Biochemist: What is the target?

Structural biologist: An IS200/IS605 family transposase, or possibly one domain of it, from a Candidatus Woesearchaeota archaeon. The site is a largely helical surface, edged by strands, with hydrophobic side chains among charged ones.

Biochemist: The target sequence is: MENTYLNFNHSIGTNFWHLEWCPKYRYKIFRKEKNKNFCIIALYEAAKRYEIEFKTLNVQEDHLHAVASHLHAVASLPKGMSDVKAVNLLKGFTSFLLFRLVSNFRKRYPKGYLWSQGYFSATVGFSDLEKTIDYVNNQDAHHCLVSN

The starting design, a 66-residue minibinder, is: MDEDEILEAEAAIVLKKIKAEMARKGNYLFKEFEKLVAKYAKNPRLALMVKVLYLGSGGLKNLFKR

Backbone model:
């Protein structure tokens, strides 16, 4: 039986990561489609700036549950970039852009902290990439629990 | 008038021009869109707003297309 984790440990092909994080507090900031699109463009611009490549990106609001807005992505990171570094860069630049583009966000986040400090990350083997992309595109909103 | 409303109105005009040019060329790739944004929106904040409006007008499907 093939062990996908061992293939990833060889570091021979890819630096693919499944990443998840949430805005600070339990606000439904991505309920409006326009605010989702602001977030998507901010992430796209941050990724370009830091040579991160999103394979897929899903910004969601779960209407059926006690809702936190959340972000899910599969990304290719530059060689030598850690997941910690990538998430910090993405959070920092997207926060900068969003506070300038969406004036209402400053009212919700007066201390200037848009994103919750935590994040989820997991490496993705090349053979699992398509399955992980499909999972993110069909993501269950229960993965990200916002802690204030 | 609100500065955000003025910016959005300007961005909508630019977007309409860009979408017309993309349709004439028959090229709907996101990289062609970005090229046209650079041509018609020299203000960085305007360029970002044009991109946001593009996603809301059906452009999202082109963002990760290869």

Structural biologist: All structures and binding outcomes here are computed, with no experiment behind them. Each variant is built on the running best and compared with it.

Biochemist: What happens to binding when the binder carries E8L+L63R?

Structural biologist: Predicted binding deteriorates sharply, with no reliable pose. Binder Glu8 in helix 1 forms a salt bridge with target Lys34, and Leu63 in helix 4 rests against target Tyr44. Losing the ion pair or putting a charge into that packing could be responsible.

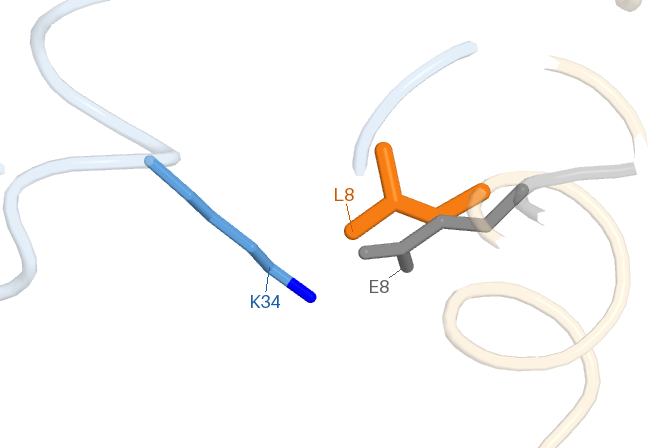
E8L beside target Lys34, with the old side chain gray, the new one orange and target residues blue. Throughout, dashed lines are the polar contacts of just the one model drawn; the description keeps to bonds found in a majority of the models.

Biochemist: Is E8I+F30Y an upgrade or a downgrade?

Structural biologist: A large predicted downgrade, with the placement uncertain. Isoleucine cannot pair with target Lys34 either, and tyrosine adds a hydroxyl where binder Phe30, in helix 2, meets target Tyr44.

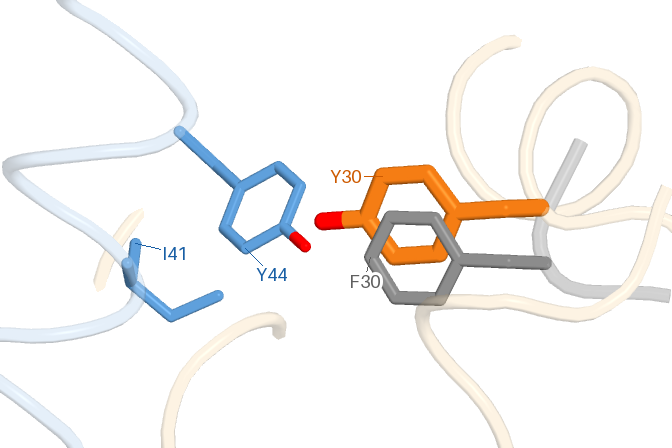
F30Y with target Ile41 and Tyr44.

Biochemist: Suppose I introduce E34D+L48K+M49F+L63V.

Structural biologist: Expected binding decreases greatly, and no dependable pose emerges. Binder Glu34 in helix 2 hydrogen-bonds to target Tyr44 and pairs with target Lys48; aspartate may fall short. In helix 3, Leu48 lies against target Glu45 and Leu101, and Met49 against Phe38. These gain charge and rigid bulk respectively, while position 63 shrinks, so blame cannot be assigned.

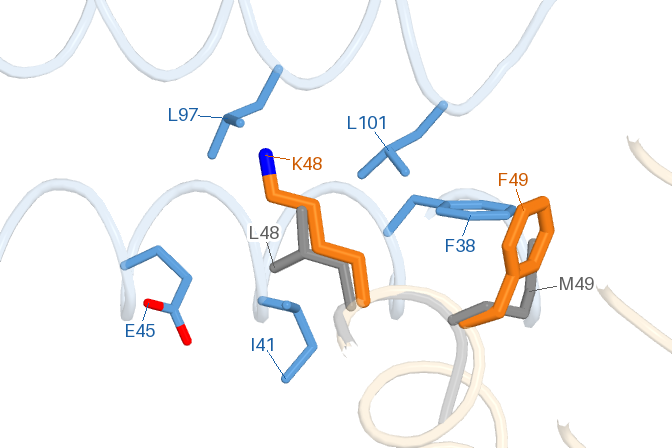
L48K and M49F laid onto the earlier pose, with target Phe38, Ile41, Glu45, Leu97 and Leu101.

Biochemist: Does V52I+L63H tend to improve or spoil binding?

Structural biologist: It is predicted to spoil it badly, leaving the pose unsettled. Binder Val52 in helix 3 nestles among target Asn37, Phe38 and Ile41, where an extra carbon may not fit. Histidine also makes the contact with target Tyr44 more polar.

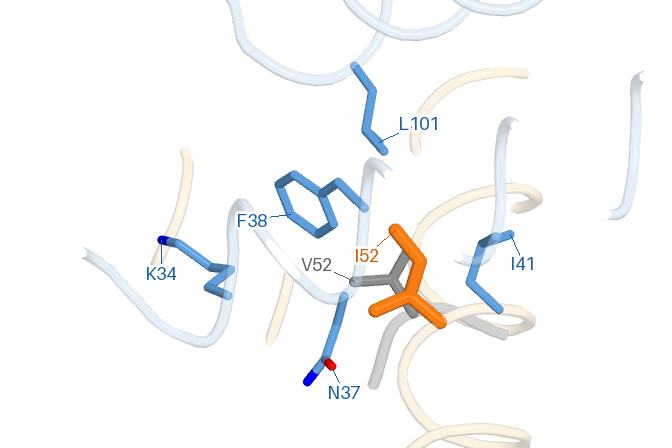
V52I with target Asn37, Phe38 and Ile41.

Biochemist: What happens with F30W+K51W?

Structural biologist: Modelled binding deteriorates steeply, without a credible pose. Binder Lys51 in helix 3 lays its chain along target Ile41 and pairs with Glu45, though it is near target Lys48. Tryptophan forfeits that salt bridge, and both replacements add bulk.

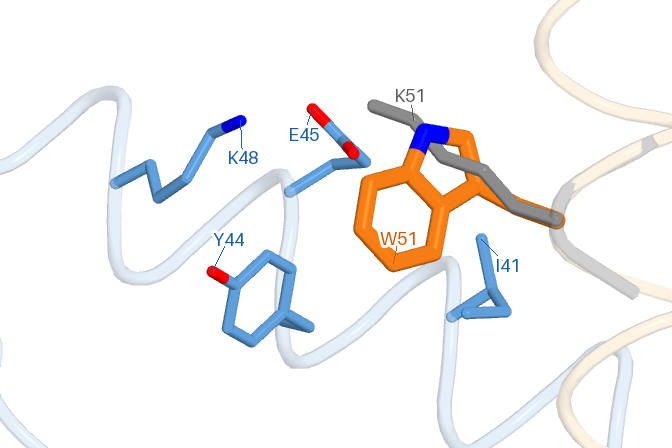
K51W laid onto the earlier pose, with target Ile41, Tyr44, Glu45 and Lys48.

Biochemist: Is F30L+L60K an upgrade or a downgrade?

Structural biologist: A predicted downgrade. Binder Phe30 touches target Tyr44, and Leu60 in helix 4 touches Ile40, but neither replacement holds a lasting contact. The lost packing probably outweighs the disappearance of a like-charge approach between binder Glu34 and target Glu45.

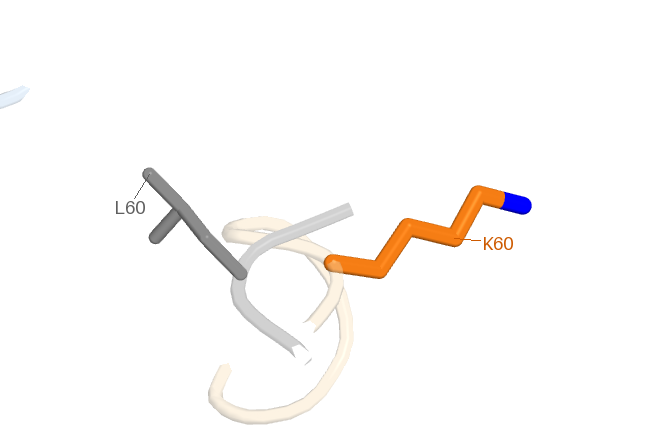
L60K, with the old binder laid onto the new pose and no target residue near enough to draw.

Biochemist: Say I introduce E8V+R45Y+K51E+L55F.

Structural biologist: Computed binding decreases heavily, with no trustworthy pose. The salt bridges to target Lys34 and Glu45 both become impossible, and Glu51 would face a like charge. In helix 3, binder Arg45 only grazes target Arg100 and Leu101, whereas Leu55 sits against Asn37, Ile40 and Ile41, where a ring may be too large.

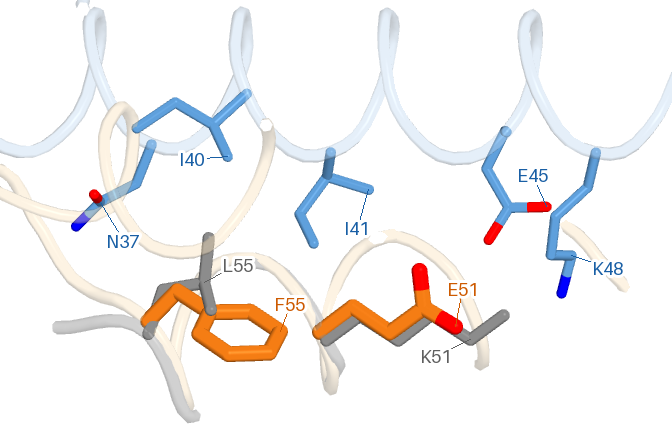
L55F and K51E laid onto the earlier pose, with target Asn37, Ile40, Ile41, Glu45 and Lys48.

Biochemist: Does F30Y+K51L+V52I+L55F improve or spoil binding?

Structural biologist: The prediction is that it spoils it severely, and the placement is unresolved. Leu51 cannot pair with target Glu45, and positions 30, 52 and 55 all grow. Crowding around target Ile41 is plausible but unproven.

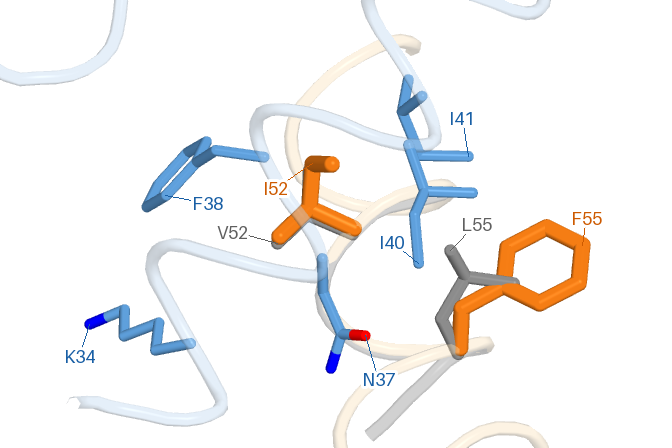
V52I and L55F laid onto the earlier pose, with target Asn37, Phe38, Ile40 and Ile41.

Biochemist: What happens when the binder carries L55I+L60R?

Structural biologist: Predicted binding improves, making this the running best. Binder Ile55 keeps leucine's contacts with target Asn37, Ile40 and Ile41. Arg60 retains the packing against target Ile40 and adds a salt bridge to Glu33, the likeliest source of the gain. Charge alone may not suffice, since lysine made no lasting contact here, albeit alongside F30L.

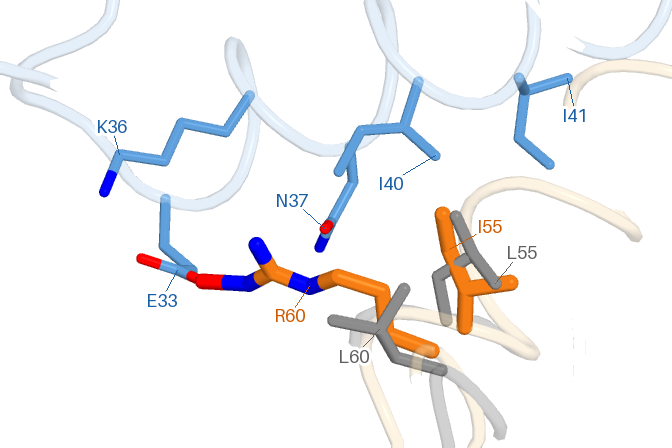
L55I and L60R with target Glu33, Asn37, Ile40 and Ile41.

Biochemist: Is Y28L+I55L an upgrade or a downgrade?

Structural biologist: A predicted upgrade, and the new running best, still carrying Arg60. Binder position 55 returns to leucine with the same partners, and loop position 28 has no persistent target contact before or after. Binder Asp4 in helix 1, which hydrogen-bonds to target Ser103, gains a bond to its backbone, so the effect may be indirect.

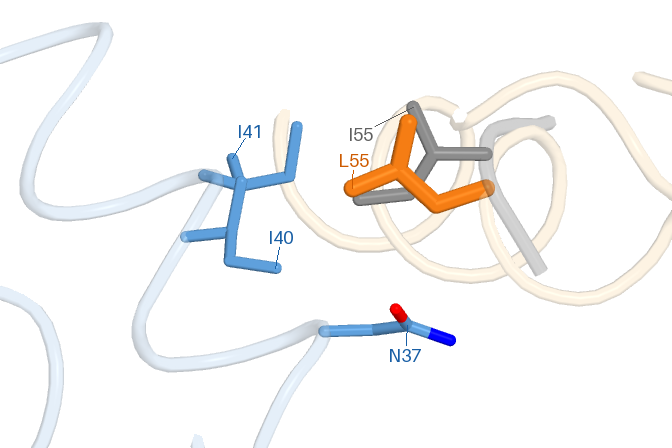
I55L with target Asn37, Ile40 and Ile41.

Biochemist: Suppose I introduce V52W+L55S.

Structural biologist: Expected binding decreases drastically, and the pose becomes unreliable. Tryptophan probably overfills the space between target Asn37, Phe38 and Ile41, while the small, polar serine would leave target Ile40 and Ile41 poorly covered.

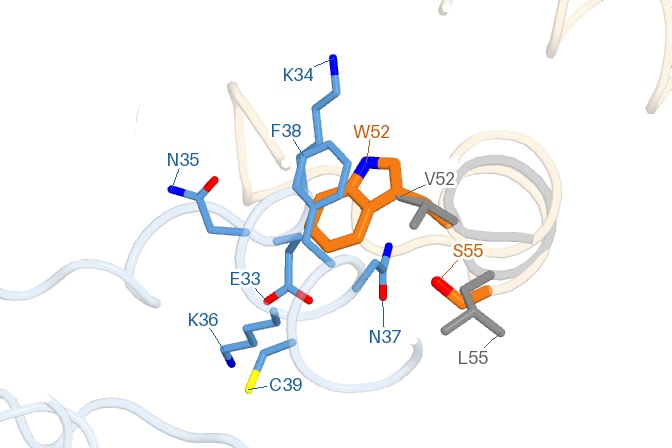
V52W and L55S laid onto the earlier pose, with target residues Glu33 through Cys39.

Biochemist: Does L55Y+R60Y improve or spoil binding?

Structural biologist: It is modelled to spoil it greatly, with no convincing placement. In the running best, binder Arg60 pairs with target Glu33, hydrogen-bonds to Asn37 and leans on Ile40. Tyrosine cannot supply the charge, and a ring at 55 may crowd the same patch.

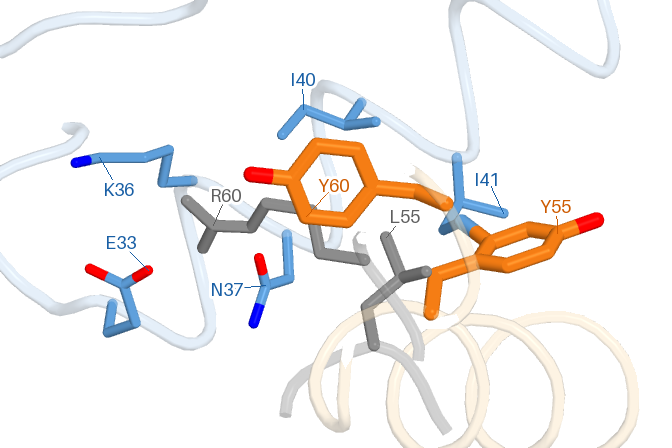
L55Y and R60Y with target Glu33, Asn37, Ile40 and Ile41.

Biochemist: What happens with E34L+V52E?

Structural biologist: Predicted binding deteriorates markedly, leaving no secure pose. Binder Leu34 can neither hydrogen-bond to target Tyr44 nor pair with Lys48. Glu52 would push a charge against target Phe38 and Ile41, which is usually costly.

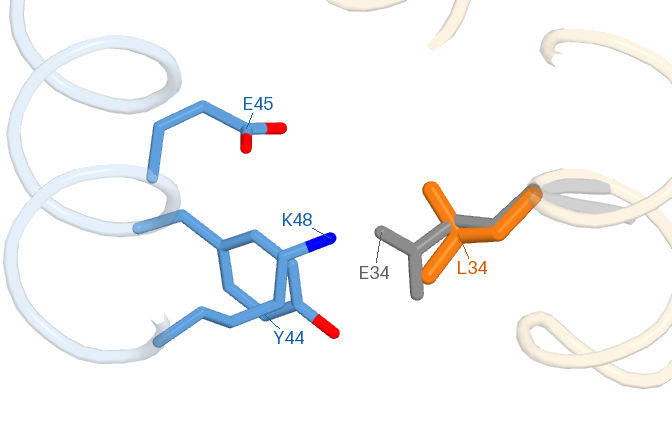
E34L laid onto the earlier pose, with target Tyr44, Glu45 and Lys48.

Biochemist: Is F30W+E34L an upgrade or a downgrade?

Structural biologist: A computed downgrade. Binder Trp30 stays against target Tyr44 and adds a hydrogen bond, but Leu34 only brushes that ring and loses glutamate's polar links. Binder Asp4 also loses its bond to the target Ser103 backbone. Because a pose survives, K51W and V52E look the more disruptive halves of the earlier pairs.

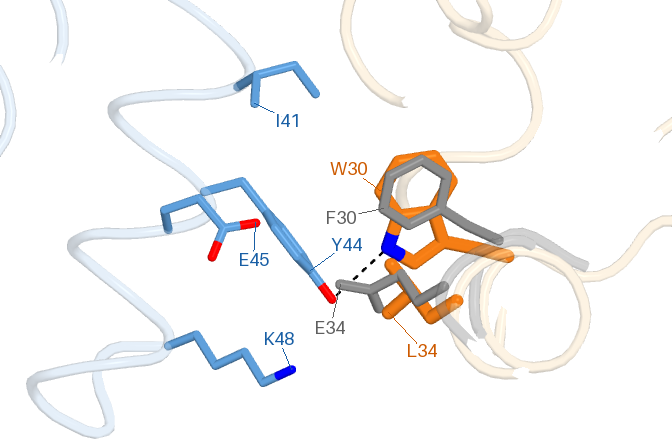
E34L and F30W with target Ile41, Tyr44, Glu45 and Lys48.

Biochemist: Say I introduce R24E+F33I+L46E+F64L.

Structural biologist: Predicted binding increases, and all four replacements enter the running best. Binder positions 24, 33 and 46, in helices 1, 2 and 3, make no sustained target contact either way. In the terminal loop, Leu64 keeps phenylalanine's contacts with target strand residues Phe54 and Thr56 but loses Leu57. These contacts do not explain the gain.

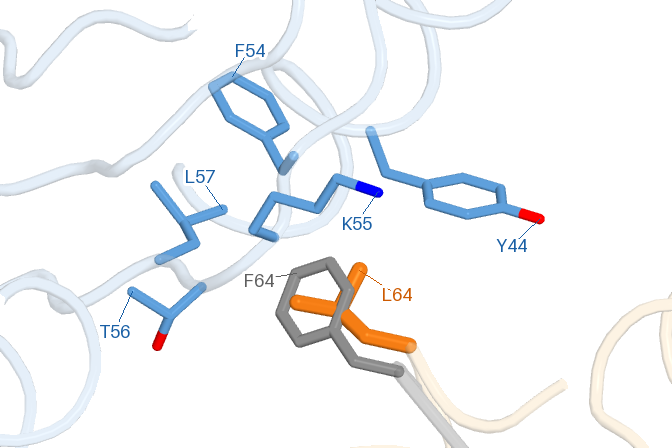
F64L with target Phe54, Thr56 and Leu57.

Biochemist: Does E8Y+F30N improve or spoil binding?

Structural biologist: It is expected to spoil it badly, and the binder shifts. Tyr8 trades the salt bridge for packing against target Lys34 and Phe38, while Asn30 and Glu34 both let go of target Tyr44. Binder Asp4 gains packing with target Val102 and Ser103, and Leu48 with Arg100, apparently without compensating.

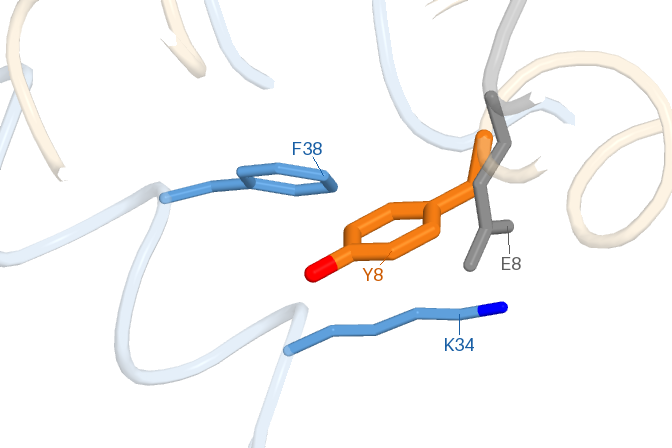
E8Y with target Lys34 and Phe38.

Biochemist: What happens when the binder carries D4E+E34K+L48R+L63I?

Structural biologist: Modelled binding deteriorates sharply, and the pose is in doubt. Binder Lys34 would face target Lys48 with a like charge, and Arg48 brings charge beside target Leu101. The longer Glu4 and branched Ile63 may also disturb contacts with target Ser103 and Tyr44, respectively.

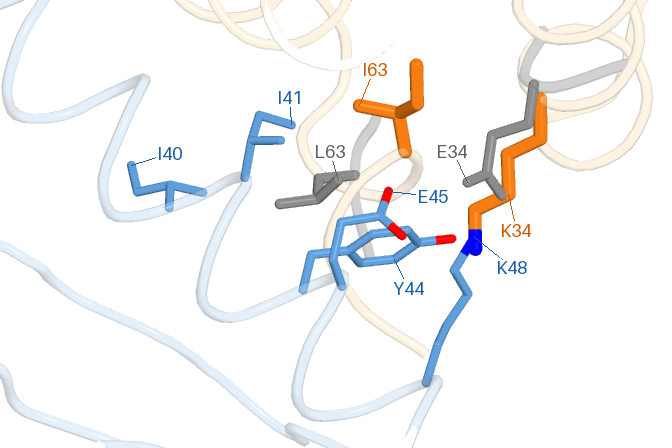
E34K and L63I laid onto the earlier pose, with target Tyr44, Glu45 and Lys48.

Biochemist: Is K31R+L55I an upgrade or a downgrade?

Structural biologist: Neither; the prediction is a sideways move, so the running best stands. Binder Lys31 in helix 2 only skims target Tyr44, and arginine makes no lasting contact. Ile55 keeps leucine's partners, suggesting the two are nearly interchangeable. A new salt bridge from binder Arg66 to target Glu53 brings no evident net gain.

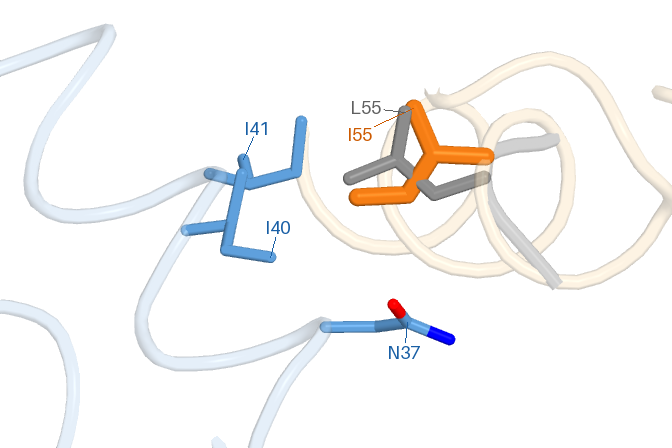
L55I with target Asn37, Ile40 and Ile41.

Biochemist: Which design is best overall?

Structural biologist: The one carrying R24E+Y28L+F33I+L46E+L60R+F64L. Its predicted binding is far better than the starting design's, and its interface is confidently modelled.

Its sequence is: MDEDEILEAEAAIVLKKIKAEMAEKGNLLFKEIEKLVAKYAKNPREALMVKVLYLGSGGRKNLLKR

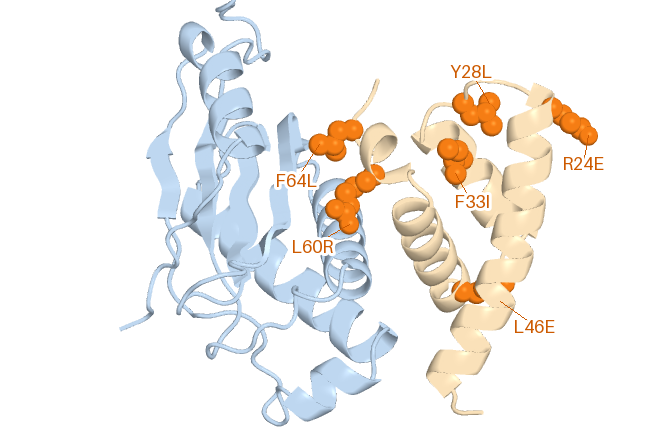
The final complex, with the target pale blue, the binder pale orange and side chains that differ from the start as orange spheres.

Biochemist: What does this target want from a binder?

Structural biologist: The predictions favor a compact hydrophobic centre on binder helix 3: Val52 and leucine or isoleucine at 55 over target Asn37 through Ile41, with Leu48 and Met49 reaching Leu101. Target Tyr44 is best served by binder Phe30, Glu34 and Leu63, and the target's strands accept leucine at 64.

Around that centre, they favor matched charges: binder Glu8 with target Lys34, Glu34 with Lys48, Lys51 with Glu45, and Arg60 with Glu33. Binder Asp4 and Arg45 add hydrogen bonds to target Ser103 and the Arg100 backbone.

They disfavor rings at binder positions 52 and 55, charges at 48 and 52, smaller side chains at 30, and giving up those salt bridges for hydrophobic bulk. Every variant combines replacements, so these individual preferences remain inferences.